# Shaping a minibinder for a Microbacterium endonuclease

The binder covers a largely helical surface of an ATP-dependent endonuclease from Microbacterium, where nonpolar side chains lie among charged ones.

The target, possibly one domain of the enzyme: MTVIIVEGESDRVALEILGARMGVELPRIVTVGGASGARRAISGLSDHSVVGLVDANERALFERVIERVYVCDPDLEGELVRALGVDAVEAVIAEQGELESFRRLQNQPAQRGRSVEAQLERFFGGRSGNKLRYAGLLAAAMPLDRVPAPLADLIRAVVASPRRGLSTPGGACAA

The starting 80-residue minibinder: DEILEILDDDEDADSKFYKYFLSGENFRKFIKELKSAEDREKYLKKFKKFLKKLSPTFRKAFLAFLNFYDPELYEEVMKL

Modelled complex:
């Protein structure tokens, strides 16, 4: 039995949305508050296969407790923005009625010299709940053939070990 | 606590989606309650109204969830 360990609810949301859109059943996803939280969660999962989705700066810590980690570089939001492209991300922001707010952020003195990607990171982190909401919106807007490698690879790895249904073409069982 | 009561809550539809419906466990519980509800037709109408309040992006994702977890209910909802 496989369990997916993620650092935050944004990670869980993105995986759940992509899994549903891809028509696959994902194993349980457990959100932890860092490597120490992962160690505690894993101690209750002694007979489970465990995989992790982690931010790049947490990779080394998580690798001490999880054999297999998939790395978002620098983080989930960075992966999603890079895969979608800035124009598509801005379209999502516009759909939410927040494009003018984003433009005002871009024009702040502290922000004007920064990349659009850095400005987007600030925008998503600027209000409580925005990181979670936009993680979901970007995952829902993501073309399935452009899913970031760490997410796609994790999903492929956990689907290759199904809990129900068949792993062999000639051995069809329950339906 | 019945998950169906969430449909009556004045909370923003997108917030309801990612708060209550992204977990497979909660989504299956919602489906089970909806299918067994005494006033099923009333709750299906409320559910369709909720879907219309979702942002288009989240609506597509929610319908994908519904189709994945209960294709029969998905088709029933799409007929409304």
């Amino acid at each position: 039995m496989t369990v997916i360990i993620v650092e935050g609810e944004s990670d869980r949301v993105a995986l759940e949305i992509l899994g549903a859109r891809m028509g696959v059943e994902l194993p349980r996803i457990v959100t932890v508050g860092g490597a120490s939280g992962a160690r505690r969660a894993i101690s209750g999962l002694s007979d489970h296969s465990v995989v992790g989705l982690v931010d790049a700066n947490e990779r080394a810590l998580f690798e001490r407790v999880i054999e297999r980690v998939y790395v978002c570089d620098p983080d989930l939001e960075g992966e999603l923005v890079r895969a979608l492209g800035v124009d598509a991300v801005e379209a999502v922001i516009a759909e939410q009625g927040e494009l003018e707010s984003f433009r005002r952020l871009q024009n702040q003195p502290a922000q004007r010299g920064r990349s659009v990607e850095a400005q987007l990171e600030r925008f998503f982190g600027g209000r409580s709940g925005n990181k979670l909401r936009y993680a979901g919106l970007l995952a829902a807007a993501m073309p399935l053939d452009r899913v970031p490698a760490p997410l796609a690879d994790l999903i492929r790895a956990v689907v290759a070990s199904p809990r129900r249904g068949l792993s062999t073409p000639g051995g069809a069982c329950a339906a | 606590d019945e998950i169906l009561e969430i449909l009556d809550d004045d909370e923003d539809a997108d917030s309801k989606f990612y708060k209550y419906f992204l977990s497979g466990e909660n989504f299956r519980k919602f489906i089970k309650e909806l299918k067994s509800a005494e006033d099923r037709e009333k709750y299906l109408k409320k559910f369709k109204k909720f879907l219309k309040k979702l942002s288009p992006t989240f609506r597509k994702a929610f319908l994908a969830f519904l189709n994945f977890y209960d294709p029969e209910l998905y088709e029933e909802v799409m007929k409304l």

All structures and binding effects here are computed, and none is measured. Each mutant is built from the current lead, initially the starting design, and compared with it. Residues belong to the binder unless assigned to the target.

## Mutant 1

What follows from changing leucine 34 to isoleucine, phenylalanine 58 to tryptophan and phenylalanine 65 to arginine?

Leu34, in helix 3, makes no lasting target contact. In helix 5, Phe58 rests on target Gly136 and Leu137, and Phe65 on target Glu16, Ile17 and Ala20. The mutant ranks lower. It cannot be placed reliably on the target, and no single mutation can be blamed.

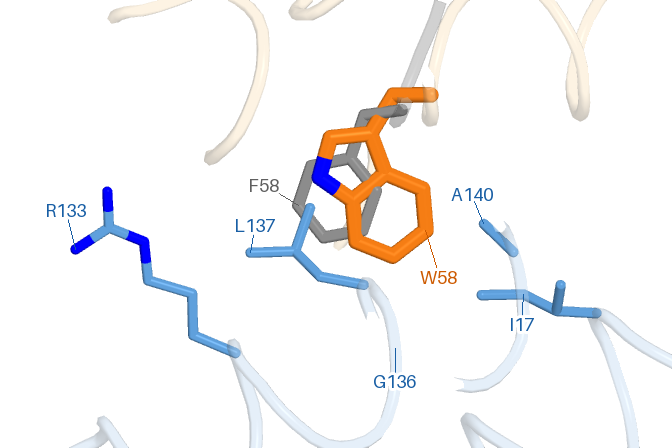
Phenylalanine 58 to tryptophan near target Gly136 and Leu137, with the old side chain gray, the new one orange and target residues blue. Only one of the repeated predictions is pictured each time, with dashes for its possible hydrogen bonds; a bond that most other predictions lack is treated as absent in the text.

## Mutant 2

How does phenylalanine 68 to asparagine fare?

Phe68, in helix 5, lies against the target loop of Gly23, Val24 and Glu25. Predicted binding is weaker, with no dependable placement. A small polar amide probably cannot replace the ring's broad surface.

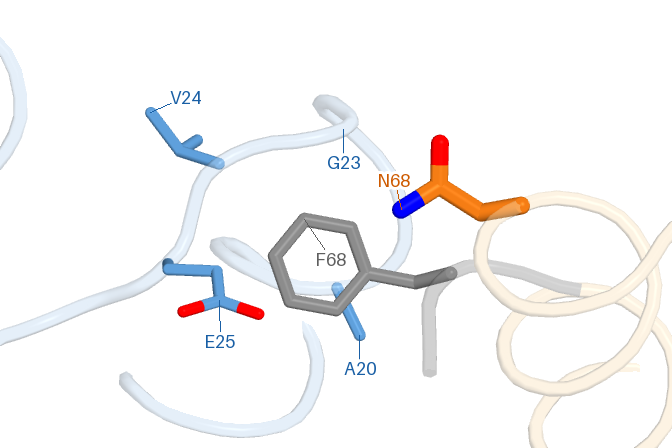
Phenylalanine 68 to asparagine beside target Gly23, Val24 and Glu25.

## Mutant 3

What about tyrosine 69 to leucine?

Tyr69 sits in helix 5 without consistently touching the target. This mutant ranks worse and its position on the target is uncertain, which the contacts do not explain.

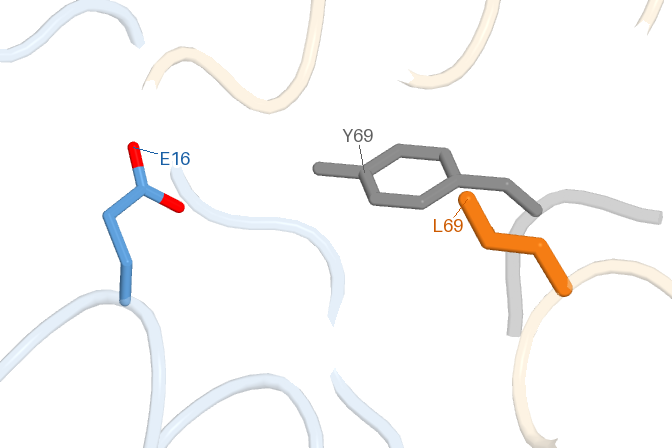
Tyrosine 69 to leucine, with target Glu16.

## Mutant 4

What happens when threonine 57 to tryptophan accompanies phenylalanine 65 to asparagine?

Thr57, in helix 5, hydrogen-bonds to target Glu95 and touches target Leu137, Ala140 and Ala141. Phe65 covers target Glu16, Ile17 and Ala20. The pair ranks lower, and no trustworthy complex emerges. Crowding at 57 or lost packing at 65 could be responsible.

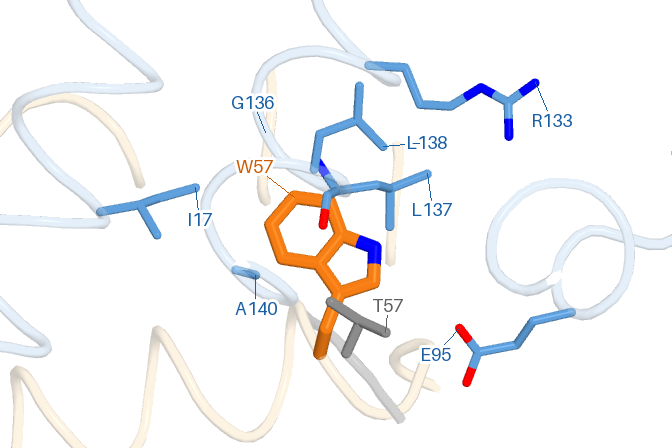
Threonine 57 to tryptophan, overlaid on the earlier design's pose, near target Glu95, Leu137 and Ala140.

## Mutant 5

What does phenylalanine 65 to alanine do?

The original ring spans target Glu16, Ile17 and Ala20. The mutant is predicted to bind more weakly and has no clear docking position. A methyl group is probably too small to cover this patch.

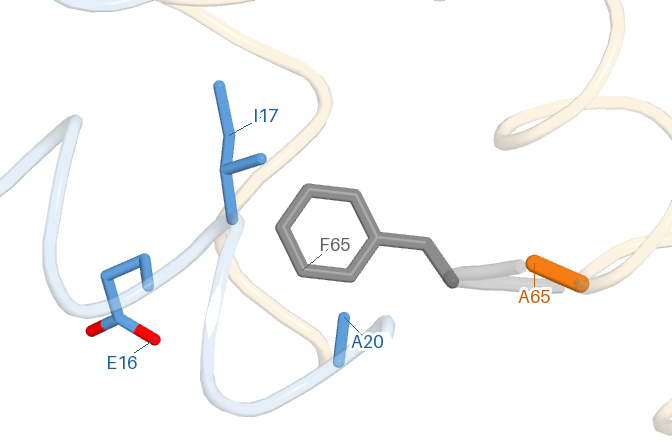
Phenylalanine 65 to alanine opposite target Glu16, Ile17 and Ala20.

## Mutant 6

How does phenylalanine 58 to tryptophan fare alone?

Phe58 contacts target Gly136 and Leu137. The mutant ranks far higher and becomes the current lead. Trp58 keeps those partners and reaches target Arg133, suggesting that its larger ring better fills the space over the glycine.

Elsewhere, the backbones of Leu22 and Gly24 gain hydrogen bonds to target Arg12 and Glu16, respectively, and Ser55 meets target Glu95. Mutant 1's setback therefore probably involves its other mutations.

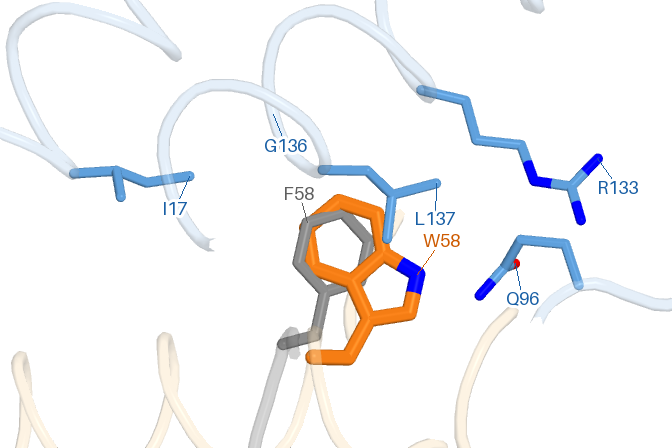
Phenylalanine 58 to tryptophan beside target Arg133, Gly136 and Leu137.

## Mutant 7

What comes of aspartate 14 to glutamate with phenylalanine 65 to tyrosine?

Asp14, in helix 2, grazes target Gln96, while Phe65 covers target Glu16, Ile17 and Ala20. The result ranks far worse. Glu14 forms a salt bridge with target Arg133, but Tyr65 retains only target Ala20. Other contacts shift, including loss of Gly24's bond to target Glu16. The added hydroxyl may fit this nonpolar patch poorly, though neither mutation is tested alone.

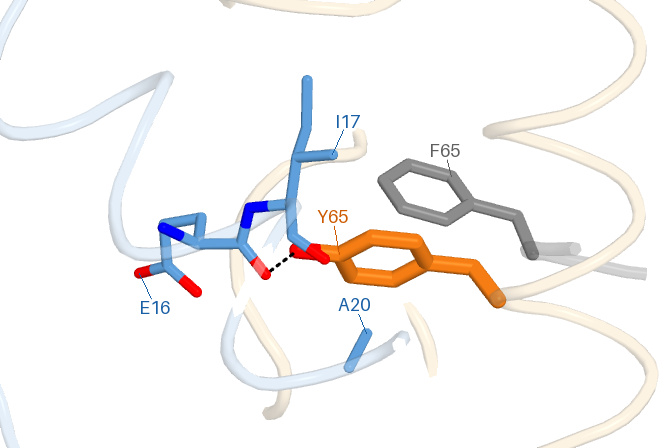
Phenylalanine 65 to tyrosine near target Glu16, Ile17 and Ala20.

## Mutant 8

How do tyrosine 18 to isoleucine, leucine 22 to glycine and isoleucine 31 to valine act together?

Tyr18, in helix 2, touches target Gly129, Leu132 and Arg133, hydrogen-bonding to that glycine's backbone. Loop residue Leu22 touches target Val13 and bonds through its backbone to target Arg12. Ile31, in helix 3, has no regular target partner.

Binding is expected to be weaker. The contacts with target Gly129 and Val13 disappear, and Val31 adds none. Losing the tyrosine or loosening the loop with glycine may be the cause.

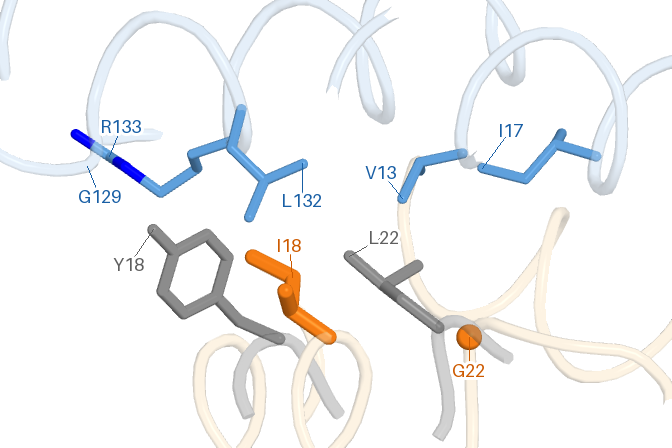
Leucine 22 to glycine and tyrosine 18 to isoleucine, with target Val13, Gly129, Leu132 and Arg133.

## Mutant 9

What about serine 23 to threonine plus phenylalanine 65 to arginine?

Loop residue Ser23 brushes target Arg12 and Glu16, and Phe65 sits on target Glu16, Ile17 and Ala20. This mutant is predicted to bind far more weakly. Arg65 pairs with the charge of target Glu16 and keeps target Ala20, but leaves target Ile17. Thr23 only skims target Arg12, which loses its bond to Leu22. The salt bridge seems a poor trade for nonpolar packing, although Thr23 may contribute.

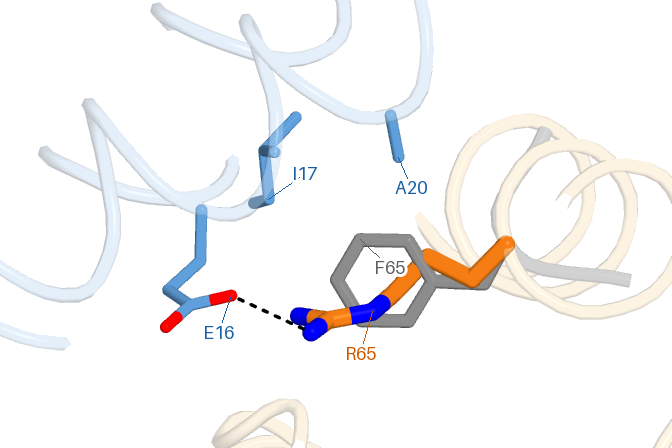
Phenylalanine 65 to arginine facing target Glu16, Ile17 and Ala20.

## Mutant 10

What follows from leucine 22 to alanine with leucine 44 to lysine?

Leu22 contacts target Arg12 and Val13, while Leu44, in helix 4, makes no persistent target contact. The pair ranks far better and joins Trp58 in the current lead. Ala22 keeps the backbone bond to target Arg12 but releases target Val13, Lys44 gains no partner, and Ser55 leaves target Glu95. These contacts do not explain the gain, and neither mutation can be credited alone.

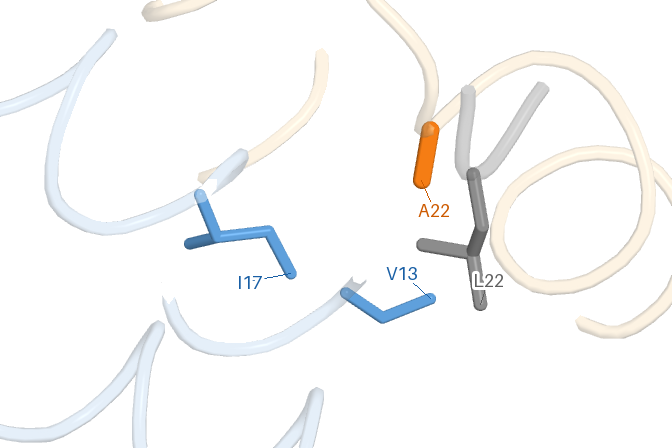
Leucine 22 to alanine near target Val13 and Ile17.

## Mutant 11

What does phenylalanine 68 to tyrosine do?

In the current lead, Phe68 lies against target Ala20, Gly23, Val24 and Glu25. The mutant ranks lower. Tyr68 keeps the loop contacts and hydrogen-bonds to the backbone of target Glu25, but loses target Ala20. The bond may not repay the lost packing and the cost of stripping water from the hydroxyl.

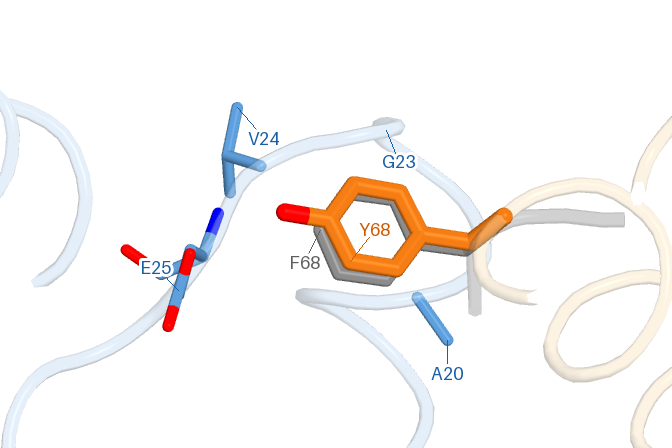
Phenylalanine 68 to tyrosine beside target Ala20, Gly23, Val24 and Glu25.

## Mutant 12

How does phenylalanine 65 to leucine fare?

Phe65 still spans target Glu16, Ile17 and Ala20. Modelled binding is far weaker. Leu65 reaches only target Ala20, while Ala22, Trp58 and Ala61 lose their respective contacts with target Arg12, Arg133 and Ile17. Being nonpolar is apparently insufficient here, and the flat ring may help seat the wider interface.

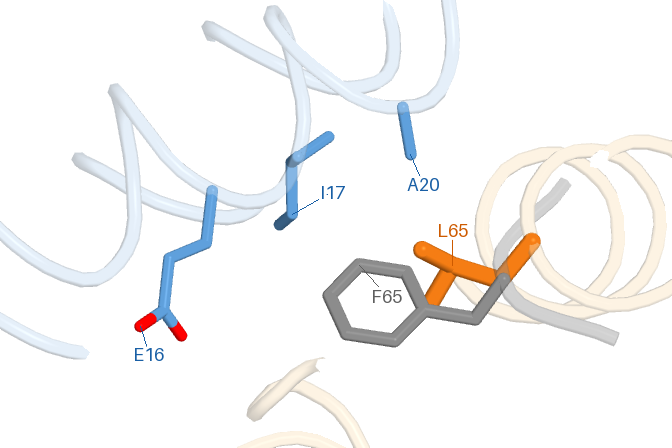
Phenylalanine 65 to leucine, with target Glu16, Ile17 and Ala20.

## Mutant 13

What happens with phenylalanine 62 to alanine?

Phe62 belongs to helix 5 and has no sustained target contact. The ranking is essentially unchanged, so the current lead stays. Ala62 also finds no partner, though Ser55 regains target Glu95. This ring appears to matter little to predicted binding.

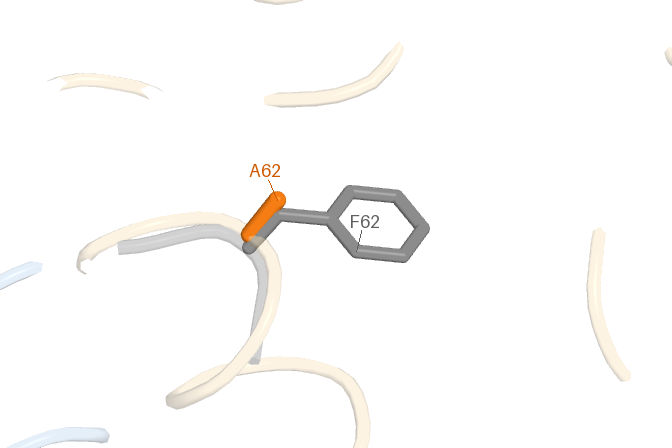
Phenylalanine 62 to alanine, with no target residue near enough to draw.

## Mutant 14

What comes of tyrosine 18 to serine with phenylalanine 68 to tyrosine?

Tyr18 rests on target Leu132 and Arg133, and Phe68 on target Ala20, Gly23, Val24 and Glu25. The mutant ranks far lower and cannot be positioned with confidence. Tyr68 alone costs less, suggesting that losing the ring at 18 adds to the penalty.

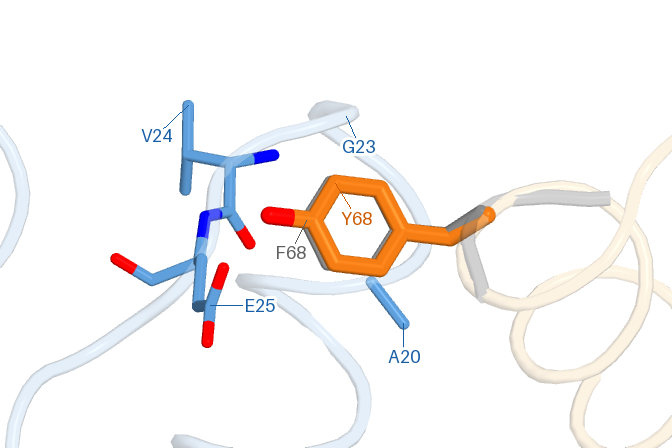
Phenylalanine 68 to tyrosine near target Ala20, Gly23, Val24 and Glu25.

## Mutant 15

How do phenylalanine 21 to leucine, serine 55 to threonine and tryptophan 58 to tyrosine act together?

Phe21, in helix 2, has no stable target partner. Loop residue Ser55 hydrogen-bonds to target Gln96, and Trp58 touches target Ile17, Arg133, Gly136 and Leu137.

The mutant is predicted to bind more tightly and becomes the current lead. Tyr58 lies on target Gly136 and Leu137 and hydrogen-bonds to the backbones of target Arg133 and Leu137. Thr55 preserves the bond to target Gln96, Leu21 adds no contact, and Gly24 loses its bond to target Glu16. The tyrosine's bonds may help, but its effect is not isolated.

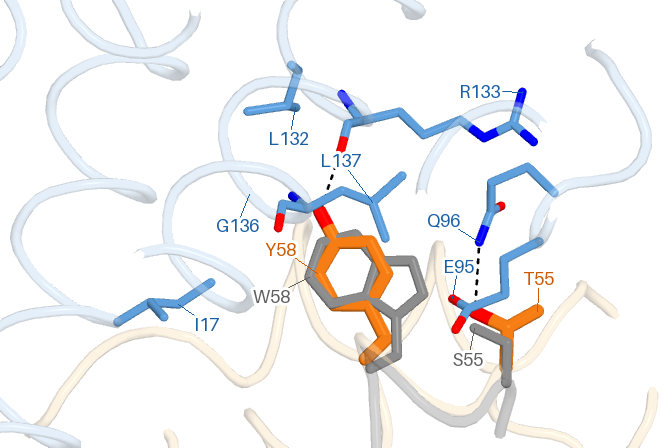
Tryptophan 58 to tyrosine and serine 55 to threonine, with target Gln96, Arg133, Gly136 and Leu137.

## What does this target want from a binder?

The best design overall is mutant 15, which carries Leu21, Ala22, Lys44, Thr55 and Tyr58 and ranks far higher than the start.

Its sequence: DEILEILDDDEDADSKFYKYLASGENFRKFIKELKSAEDREKYKKKFKKFLKKLTPTYRKAFLAFLNFYDPELYEEVMKL

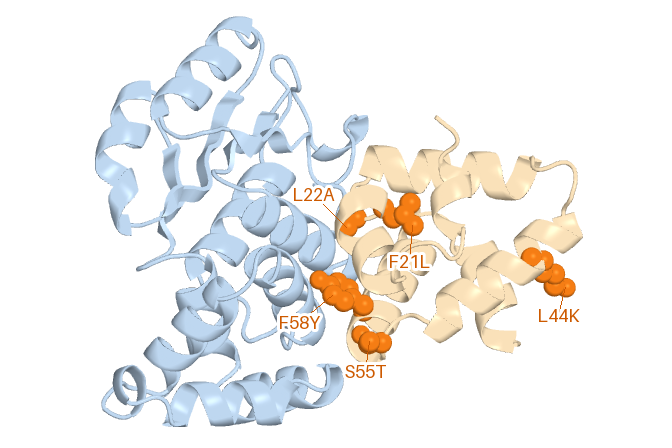
The final complex, with the target pale blue, the binder pale orange and side chains that differ from the start as orange spheres.

The predictions favor an interface centered on helix 5. They prefer phenylalanine at 65, over target Glu16, Ile17 and Ala20, and at 68, against the adjoining target loop. At 58, over target Gly136 and Leu137, they favor tryptophan over phenylalanine, and tyrosine further when it comes with Leu21 and Thr55.

Around this core, the favored design keeps Tyr18's ring on target Leu132 and Arg133 and Ala22's backbone bonded to target Arg12. Small polar side chains, Thr55 and Thr57, bond to target Gln96 and Glu95, respectively. Arg28, never varied, forms a salt bridge with target Glu25.

The predictions argue against shrinking the rings at 65 and 68 or making them polar, even for a new hydrogen bond or salt bridge, and against leucine at 69. Less certainly, since they appear only alongside other mutations, smaller residues at 18, glycine at 22 and tryptophan at 57 are also disfavored.